Varying a minibinder against a DUF1071 domain-containing protein

The starting design is a 93-residue minibinder with four helices that touch its target, a DUF1071 domain-containing protein. Helix 1 lies against the target's strands, helices 2 and 3 reach its C-terminal helices, and helix 4 meets a mix of strands, helices and loops.

Target sequence: MDSRYNAVKTVPQSALKIIDFGKLKGKYDISPQWRWEILTEVYGMCGVGWYFDIVDTEQVFVEATGETMLYVKVNLYIKEGNEWSKPIPGYGGDFLIYKDKNGYHGNDEAFKMAVTDALGTAAKMIGVGADVYRGLQDTKINAAAEKEKKEKEFDPHNAYAIILKMANEHGLNEEQVAHQLTEMFGVGVIDNITRNQMSKLYDWVKGYEVDNK

Starting design: SSLREQYAESLLSDPDARALVRETAEDVVAEFGVTDLADLVELVAARLETVREEADDVIRRGSGDDPSSYQARRIYVLARHFFDPDLLARALS

The predicted pose of the binder on its target:
């Protein structure tokens, strides 16, 4: 195994950042700053031992939402003896203009985020942070997240929220779904919906078609 | 092919993107007991919209340099691309 691969594969705890709240709790990322630092330590200074080019960008207007997406491609290069490597491609993206419930927003970090994402993707191909991606690193935060997942059980509120989103795509509103739930099972409280009942409600929503004469 | 298409194709071998899809599919199976690919694609897509909404909420709470905000932005973009049912079906296979 290349000694440089072994030098880049293990991520120090200080470079691991984990979301510790909300539904994203337990998701992690590797610090972009550490990625720059480890490339420099292992391969030499940027421009001397490694570098990258932004080789393509594309902005895409999404008519359905009015959002604008940014895509970036980079080629990462590392020095091998007196010759540069073949290009190591990486792809990244972000929104330039995104929409939420408060309206449309410009994202002034979009280029930075898209390039950082693309370079991070290219760096994975040469083993940067490989131990984290293969689950070989045990962290205190990662262990807590795994324990919480193991305690996970059927959650009727999460399942019902998913059904409501699908219903909207089939032309059903909340009132129609709630009415059908009462008709099918006589249940008026989401906490009392069983997994089997939820599966049957899903089947009904999936089969629903709006007549668009 | 366009860069958007190249980006989407790259997600099929991206460990983070594959983990997001796999974990979401596991949640769907736990919640609904389905295993058919067509049902998984539809339910996973619906659940990924919920994940996207939570990521958006995290982004609005955090600063641009916050690692939680960075990861949330990445999850936001990944979730959006798996609304394409053909791409999602390939990722689930």
């Amino acid at each position: 195994m290349d000694s440089r691969y072994n030098a880049v594969k293990t991520v120090p705890q200080s470079a691991l950042k984990i979301i510790d709240f909300g539904k994203l709790k337990g998701k992690y990322d590797i610090s972009p700053q550490w990625r720059w630092e480890i490339l420099t330590e292992v391969y030499g200074m940027c421009g001397v031992g490694w570098y990258f080019d932004i080789v393509d960008t594309e902005q895409v207007f999404v008519e359905a939402t009015g959002e604008t997406m940014l895509y970036v491609k980079v080629n990462l290069y590392i020095k091998e003896g007196n010759e540069w490597s073949k290009p190591i491609p990486g792809y990244g993206g972000d929104f330039l203009i995104y929409k939420d419930k408060n309206g449309y927003h410009g994202n002034d970090e979009a280029f930075k985020m898209a390039v950082t994402d693309a370079l991070g993707t290219a760096a994975k191909m040469i083993g940067v942070g490989a131990d984290v991606y293969r689950g070989l690193q045990d962290t205190k935060i990662n262990a807590a997240a795994e324990k919480e997942k193991k305690e996970k059980e059927f959650d009727p509120h999460n399942a019902y929220a998913i059904i409501l989103k699908m219903a909207n795509e089939h032309g059903l509103n909340e009132e129609q779904v709630a009415h059908q739930l009462t008709e099918m099972f006589g249940v008026g409280v989401i906490d009392n919906i069983t997994r089997n009942q939820m599966s049957k409600l899903y089947d009904w929503v999936k089969g629903y078609e709006v007549d668009n004469k | 092919s366009s860069l958007r298409e190249q980006y989407a194709e790259s997600l099929l071998s991206d460990p983070d993107a594959r983990a997001l899809v796999r974990e979401t599919a596991e949640d769907v199976v736990a919640e609904f007991g389905v295993t058919d690919l067509a049902d998984l694609v539809e339910l996973v897509a619906a659940r990924l919209e919920t994940v996207r909404e939570e990521a958006d909420d995290v982004i609005r709470r955090g600063s641009g340099d916050d690692p939680s905000s960075y990861q949330a932005r990445r999850i936001y973009v990944l979730a959006r691309h798996f609304f394409d049912p053909d791409l999602l079906a390939r990722a689930l296979s």

All structures and binding outcomes here are computed predictions, and none comes from an assay. Each variant is made from the working design, meaning the best one so far, and compared with it.

The first variant, R4E in helix 1, is predicted to keep binding steady. Arg4 packs against the target's Val60 and Tyr71 and makes a backbone hydrogen bond with its Glu58. Glutamate keeps these contacts while dropping a hydrogen bond to Tyr71, so neither that bond nor the positive charge seems essential. Arg4 stays.

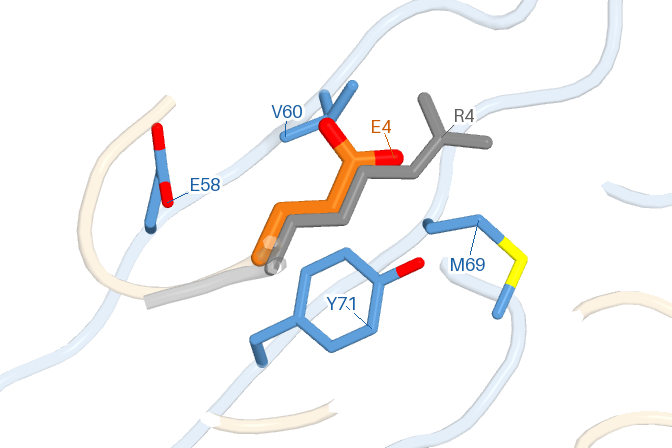
R4E beside target Glu58, Val60 and Tyr71, with the old side chain gray, the new one orange and target residues blue. Throughout, dashed lines are the polar contacts of just the one model drawn; a bond that most other predictions lack is treated as absent in the text.

Under L3F, one position earlier, modelled binding is far worse. Leu3 nestles among the target's strand residues Asp56, Thr57, Glu58, Tyr71, Val72, Lys73 and Tyr91. Phenylalanine loses Val72 and Tyr91, and the binder's neighboring Arg4 loses its backbone hydrogen bond. Both side chains are hydrophobic, so the likely problem is shape, with a rigid ring fitting poorly where branched leucine settles in. Leu3 is kept.

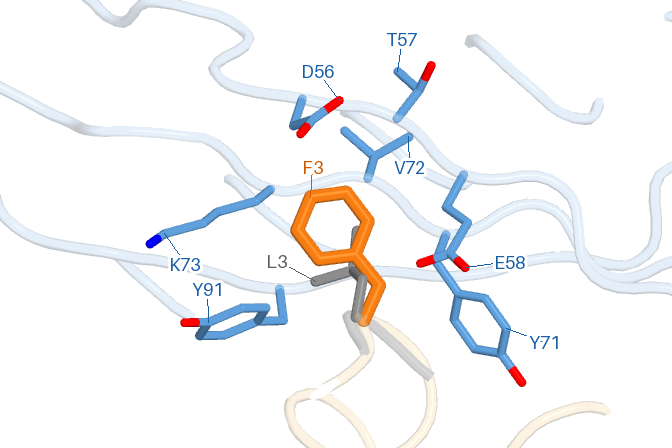
L3F among target Glu58, Tyr71, Val72, Lys73 and Tyr91.

In simulations of the complex, the A30S variant binds about as favorably as the working design. Ala30, in helix 2, makes a backbone hydrogen bond with target Arg195, whereas serine finds no lasting partner. That bond appears to matter little, and the alanine remains.

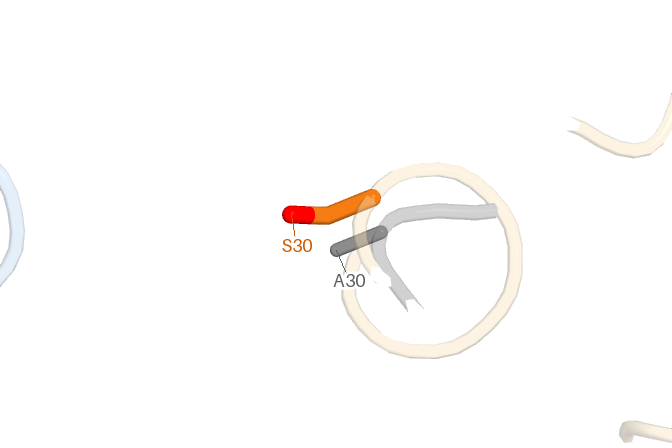
A30S, with no target residue near enough to draw.

The prediction for Y7H, in helix 1, is a loss of binding. Tyr7 rests against the target's Tyr71, Tyr91 and Gly92, and histidine touches the same three, so its partners alone don't explain the result. The smaller, more polar ring may cover this aromatic patch less well. The working design keeps tyrosine.

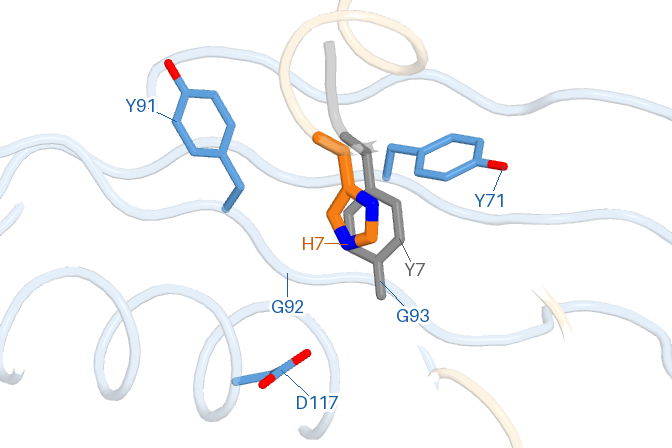
Y7H against target Tyr71, Tyr91 and Gly92.

With D16L and E31Q together in helix 2, affinity is estimated to be higher than that of the working design. Position 16 trades a salt bridge with target Lys124 for hydrophobic contact with target Leu24, which the binder's Leu20 now touches too. Where Glu31 met only Asn158 on the target, Gln31 adds Phe154, Ala159 and a hydrogen bond to the backbone of Asp155. Either substitution could be responsible, and both are carried forward.

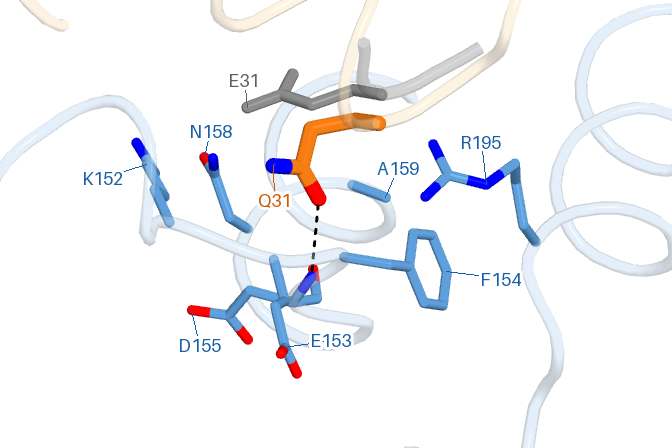
E31Q near target Phe154, Asp155, Asn158 and Ala159.

Next, Q31F with Y70E is expected to leave binding about level. Phe31 gives up glutamine's hydrogen bond but spreads across the same target patch as far as Ile162. In helix 4, Tyr70 touches target Pro32 and Met113, and glutamate keeps only the methionine. The effects may be small or may cancel, and neither substitution is adopted.

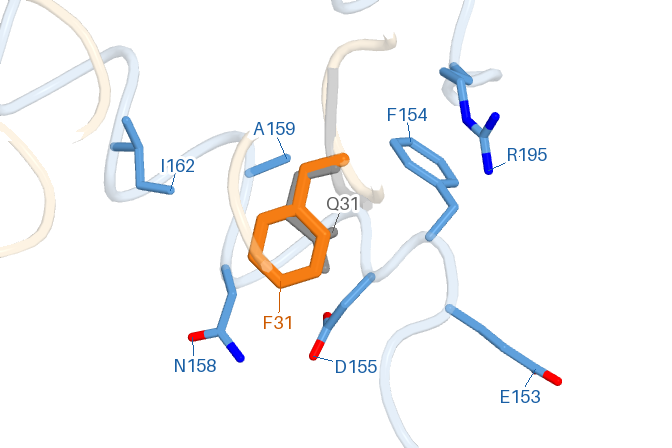
Q31F near target Phe154, Asn158, Ala159 and Ile162.

Under D56A, in helix 3, predicted binding is better. The binder's Asp56 sits against target Asp100, putting two negative charges side by side. Alanine keeps that contact without the charge and also reaches the ring of target Tyr98. Less repulsion and a little more nonpolar packing plausibly explain the gain, and Ala56 joins the working design.

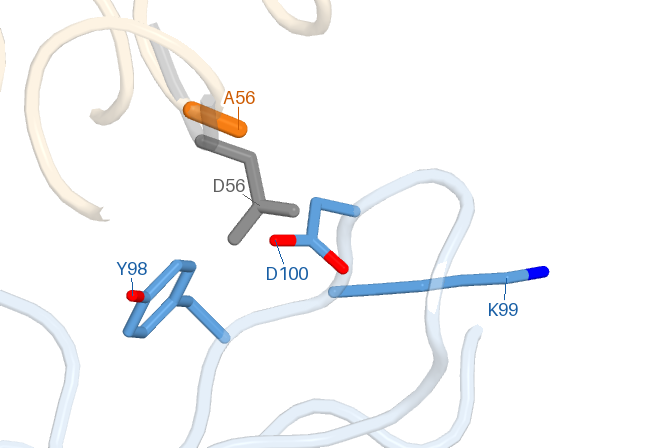
D56A beside target Tyr98, Lys99 and Asp100.

In the modelled complex, a variant with D39S and E53Y, both in helix 3, binds about as well as the working design. Asp39 has a hydrogen bond to target Tyr202 and a salt bridge to target Lys206, while serine hydrogen-bonds to both. Position 53 exchanges a salt bridge with the target's Lys165 for packing against its Asp100 and Lys101. The new contacts may offset the lost charge pairs, but the substitutions are not retained.

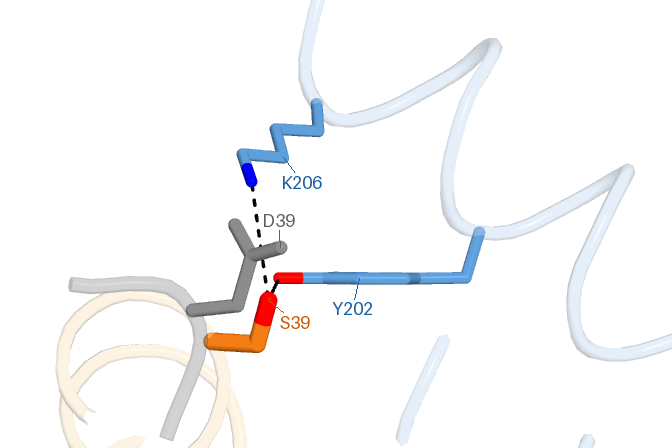
D39S beside target Tyr202 and Lys206.

The computed verdict on Q31E with R60L is no real change in binding. Back as glutamate, position 31 loses its hydrogen bond to the target's backbone and only grazes the surface. In helix 3, Leu60 replaces arginine's salt bridge to target Asp100 with a contact to target His105. This hints that Leu16 mattered more than Gln31 earlier, though neither is tested alone. Gln31 and Arg60 stay.

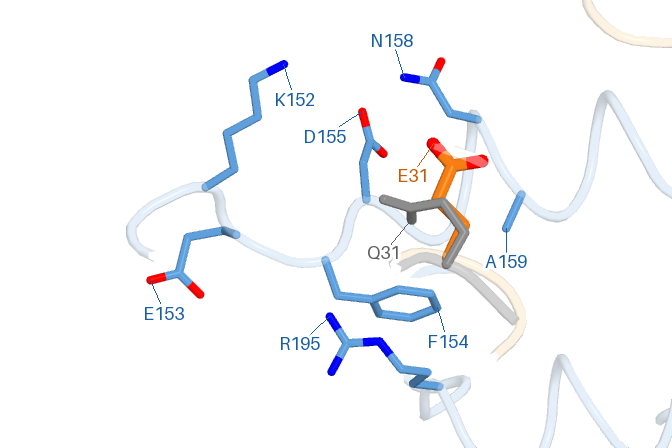
Q31E near target Phe154, Asn158, Ala159 and Arg195.

The E54N variant's affinity is estimated to be close to that of the working design. Glu54, in helix 3, only brushes Gly22 in a target loop, and asparagine makes no consistent contact. There seems to be little at stake here, and glutamate remains.

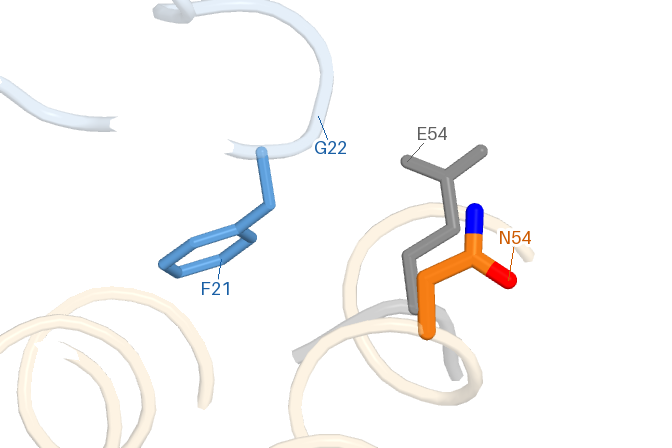
E54N near target Phe21 and Gly22.

In helix 4, R73V holds predicted binding steady. Arg73 lies against the target's Phe95 and hydrogen-bonds to its Asn107. Valine cannot make that bond, but it keeps Phe95 and adds target Met113, perhaps an even exchange of polar for hydrophobic contact. The working design is unchanged.

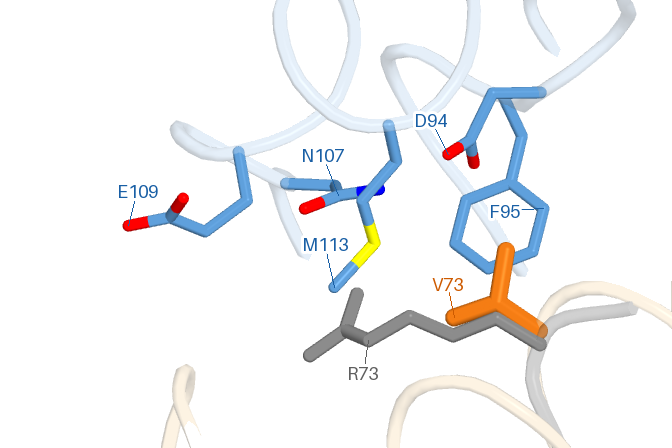
R73V among target Phe95, Asn107 and Met113.

Under R47A, in helix 3, computed binding is better. Arg47 touches the target's Ile162 and hydrogen-bonds to its Asn158, but it also brings a positive charge close to target Lys23. Alanine keeps only Ile162, while the binder's nearby Leu43 and Thr50 gain contacts with target Met166 and Ala161, respectively. Shedding the repulsion and the bulk appears to be worth more than the hydrogen bond, and Ala47 is carried forward.

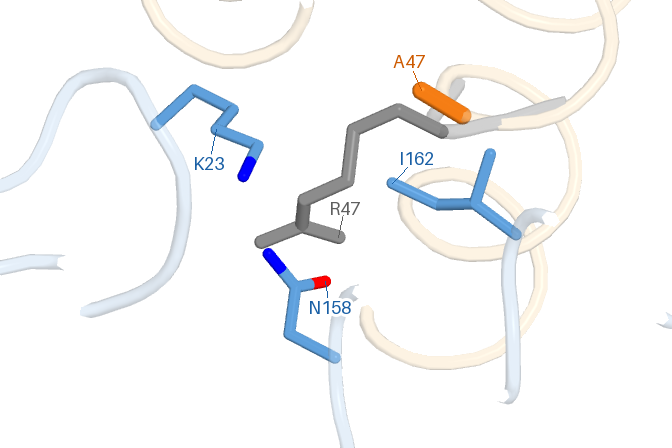
R47A beside target Lys23, Asn158 and Ile162.

In simulations, the L43I variant binds about as favorably as this new working design. Leu43, one turn away in helix 3, sits against the target's Met166 and Tyr202. Isoleucine keeps both and adds target Ile162, so this hydrophobic patch seems to accept either shape. Leucine stays.

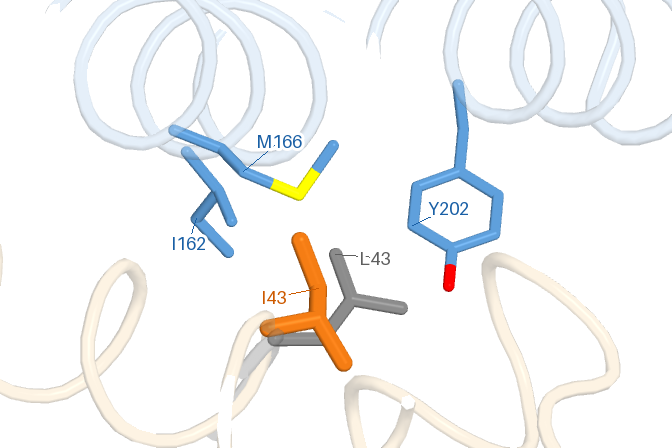
L43I against target Ile162, Met166 and Tyr202.

The prediction for Y7W with I75F is a large loss of binding. Trp7 keeps the target's Tyr71, Tyr91 and Gly92 but misses Gly93, which Tyr7 reaches in the working design. In helix 4, Ile75 touches target Phe21, and phenylalanine extends to target Ile19 and Leu24, while the binder's Leu20 loses its own contact with Leu24. Either larger side chain could be disturbing the fit, and their effects cannot be separated. Both are dropped.

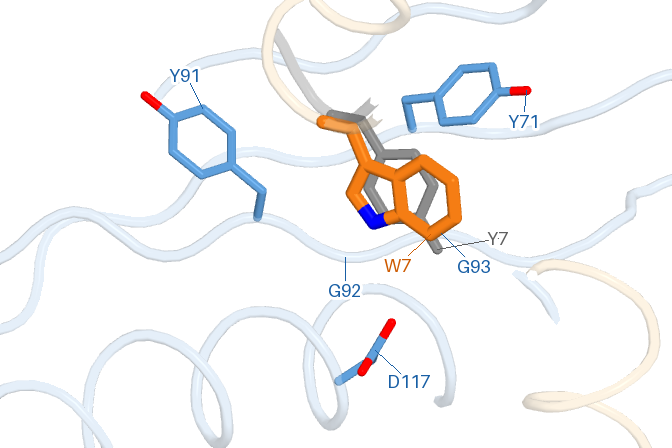
Y7W against target Tyr71, Tyr91, Gly92 and Gly93.

With V77S and H81F, both in helix 4, affinity is estimated to be far lower than that of the working design. Val77 fits among the target's Met69, Gly93, Asp94 and Phe95, and the small, polar serine keeps only Phe95. Phe81 still meets target Tyr71 but cannot form histidine's hydrogen bond to it. The binder's Leu3 and Arg4 also lose their backbone bonds to target Glu58, suggesting that the disturbance spreads to helix 1. Either substitution may be the cause, and neither is kept.

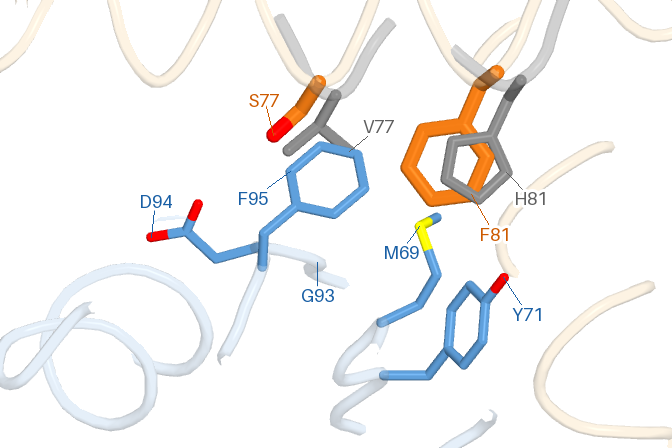
V77S and H81F near target Met69, Tyr71, Gly93, Asp94 and Phe95.

In helix 2, E26R is predicted to keep binding steady. Glu26 lies near the like-charged Glu146 of the target, and arginine removes that pairing without finding a stable partner. The repulsion is probably too weak to matter, and Glu26 remains.

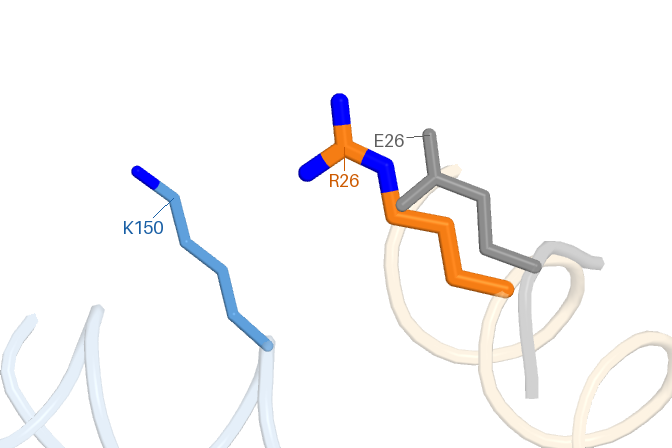
E26R near target Lys150.

Under R4A, in helix 1, modelled binding is essentially unaffected. Alanine loses arginine's contact with target Val60 but still touches the target's Tyr71 and keeps the backbone bond to its Glu58. As with glutamate at this position, the side chain's identity seems to count for little. Arg4 stays.

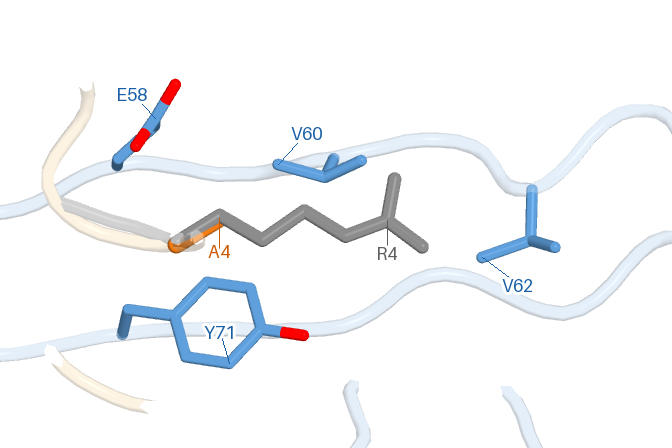
R4A beside target Glu58, Val60 and Tyr71.

The best design overall carries D16L, E31Q, R47A and D56A. It is predicted to bind far better than the start, and its interface is modelled with confidence.

Final design: SSLREQYAESLLSDPLARALVRETAEDVVAQFGVTDLADLVELVAAALETVREEAADVIRRGSGDDPSSYQARRIYVLARHFFDPDLLARALS

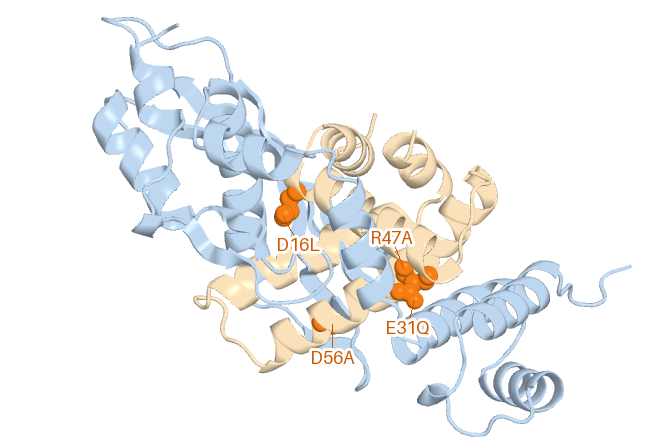
The whole final complex, with the target pale blue, the binder pale orange and side chains that differ from the start as orange spheres.

The predictions favor a binder that fits closely against the target's strands around Tyr71, Tyr91 and Phe95. On the binder, that means branched leucine at position 3 and tyrosine at 7, and probably valine at 77 and a hydrogen-bonding histidine at 81, although those two were only changed together. Phenylalanine at 3 and histidine at 7 are best avoided, as are Trp7 paired with Phe75 and Ser77 paired with Phe81.

Elsewhere, the predictions favor small, uncharged side chains at binder positions 47 and 56, avoiding a positive charge beside target Lys23 and a negative one beside target Asp100. They also favor a hydrophobic Leu16 facing target Leu24, at least when introduced with Gln31. Binder positions 4, 26, 30, 43, 54 and 73 tolerate the single substitutions tried, so they appear to leave more freedom, provided the fit along the strands is preserved.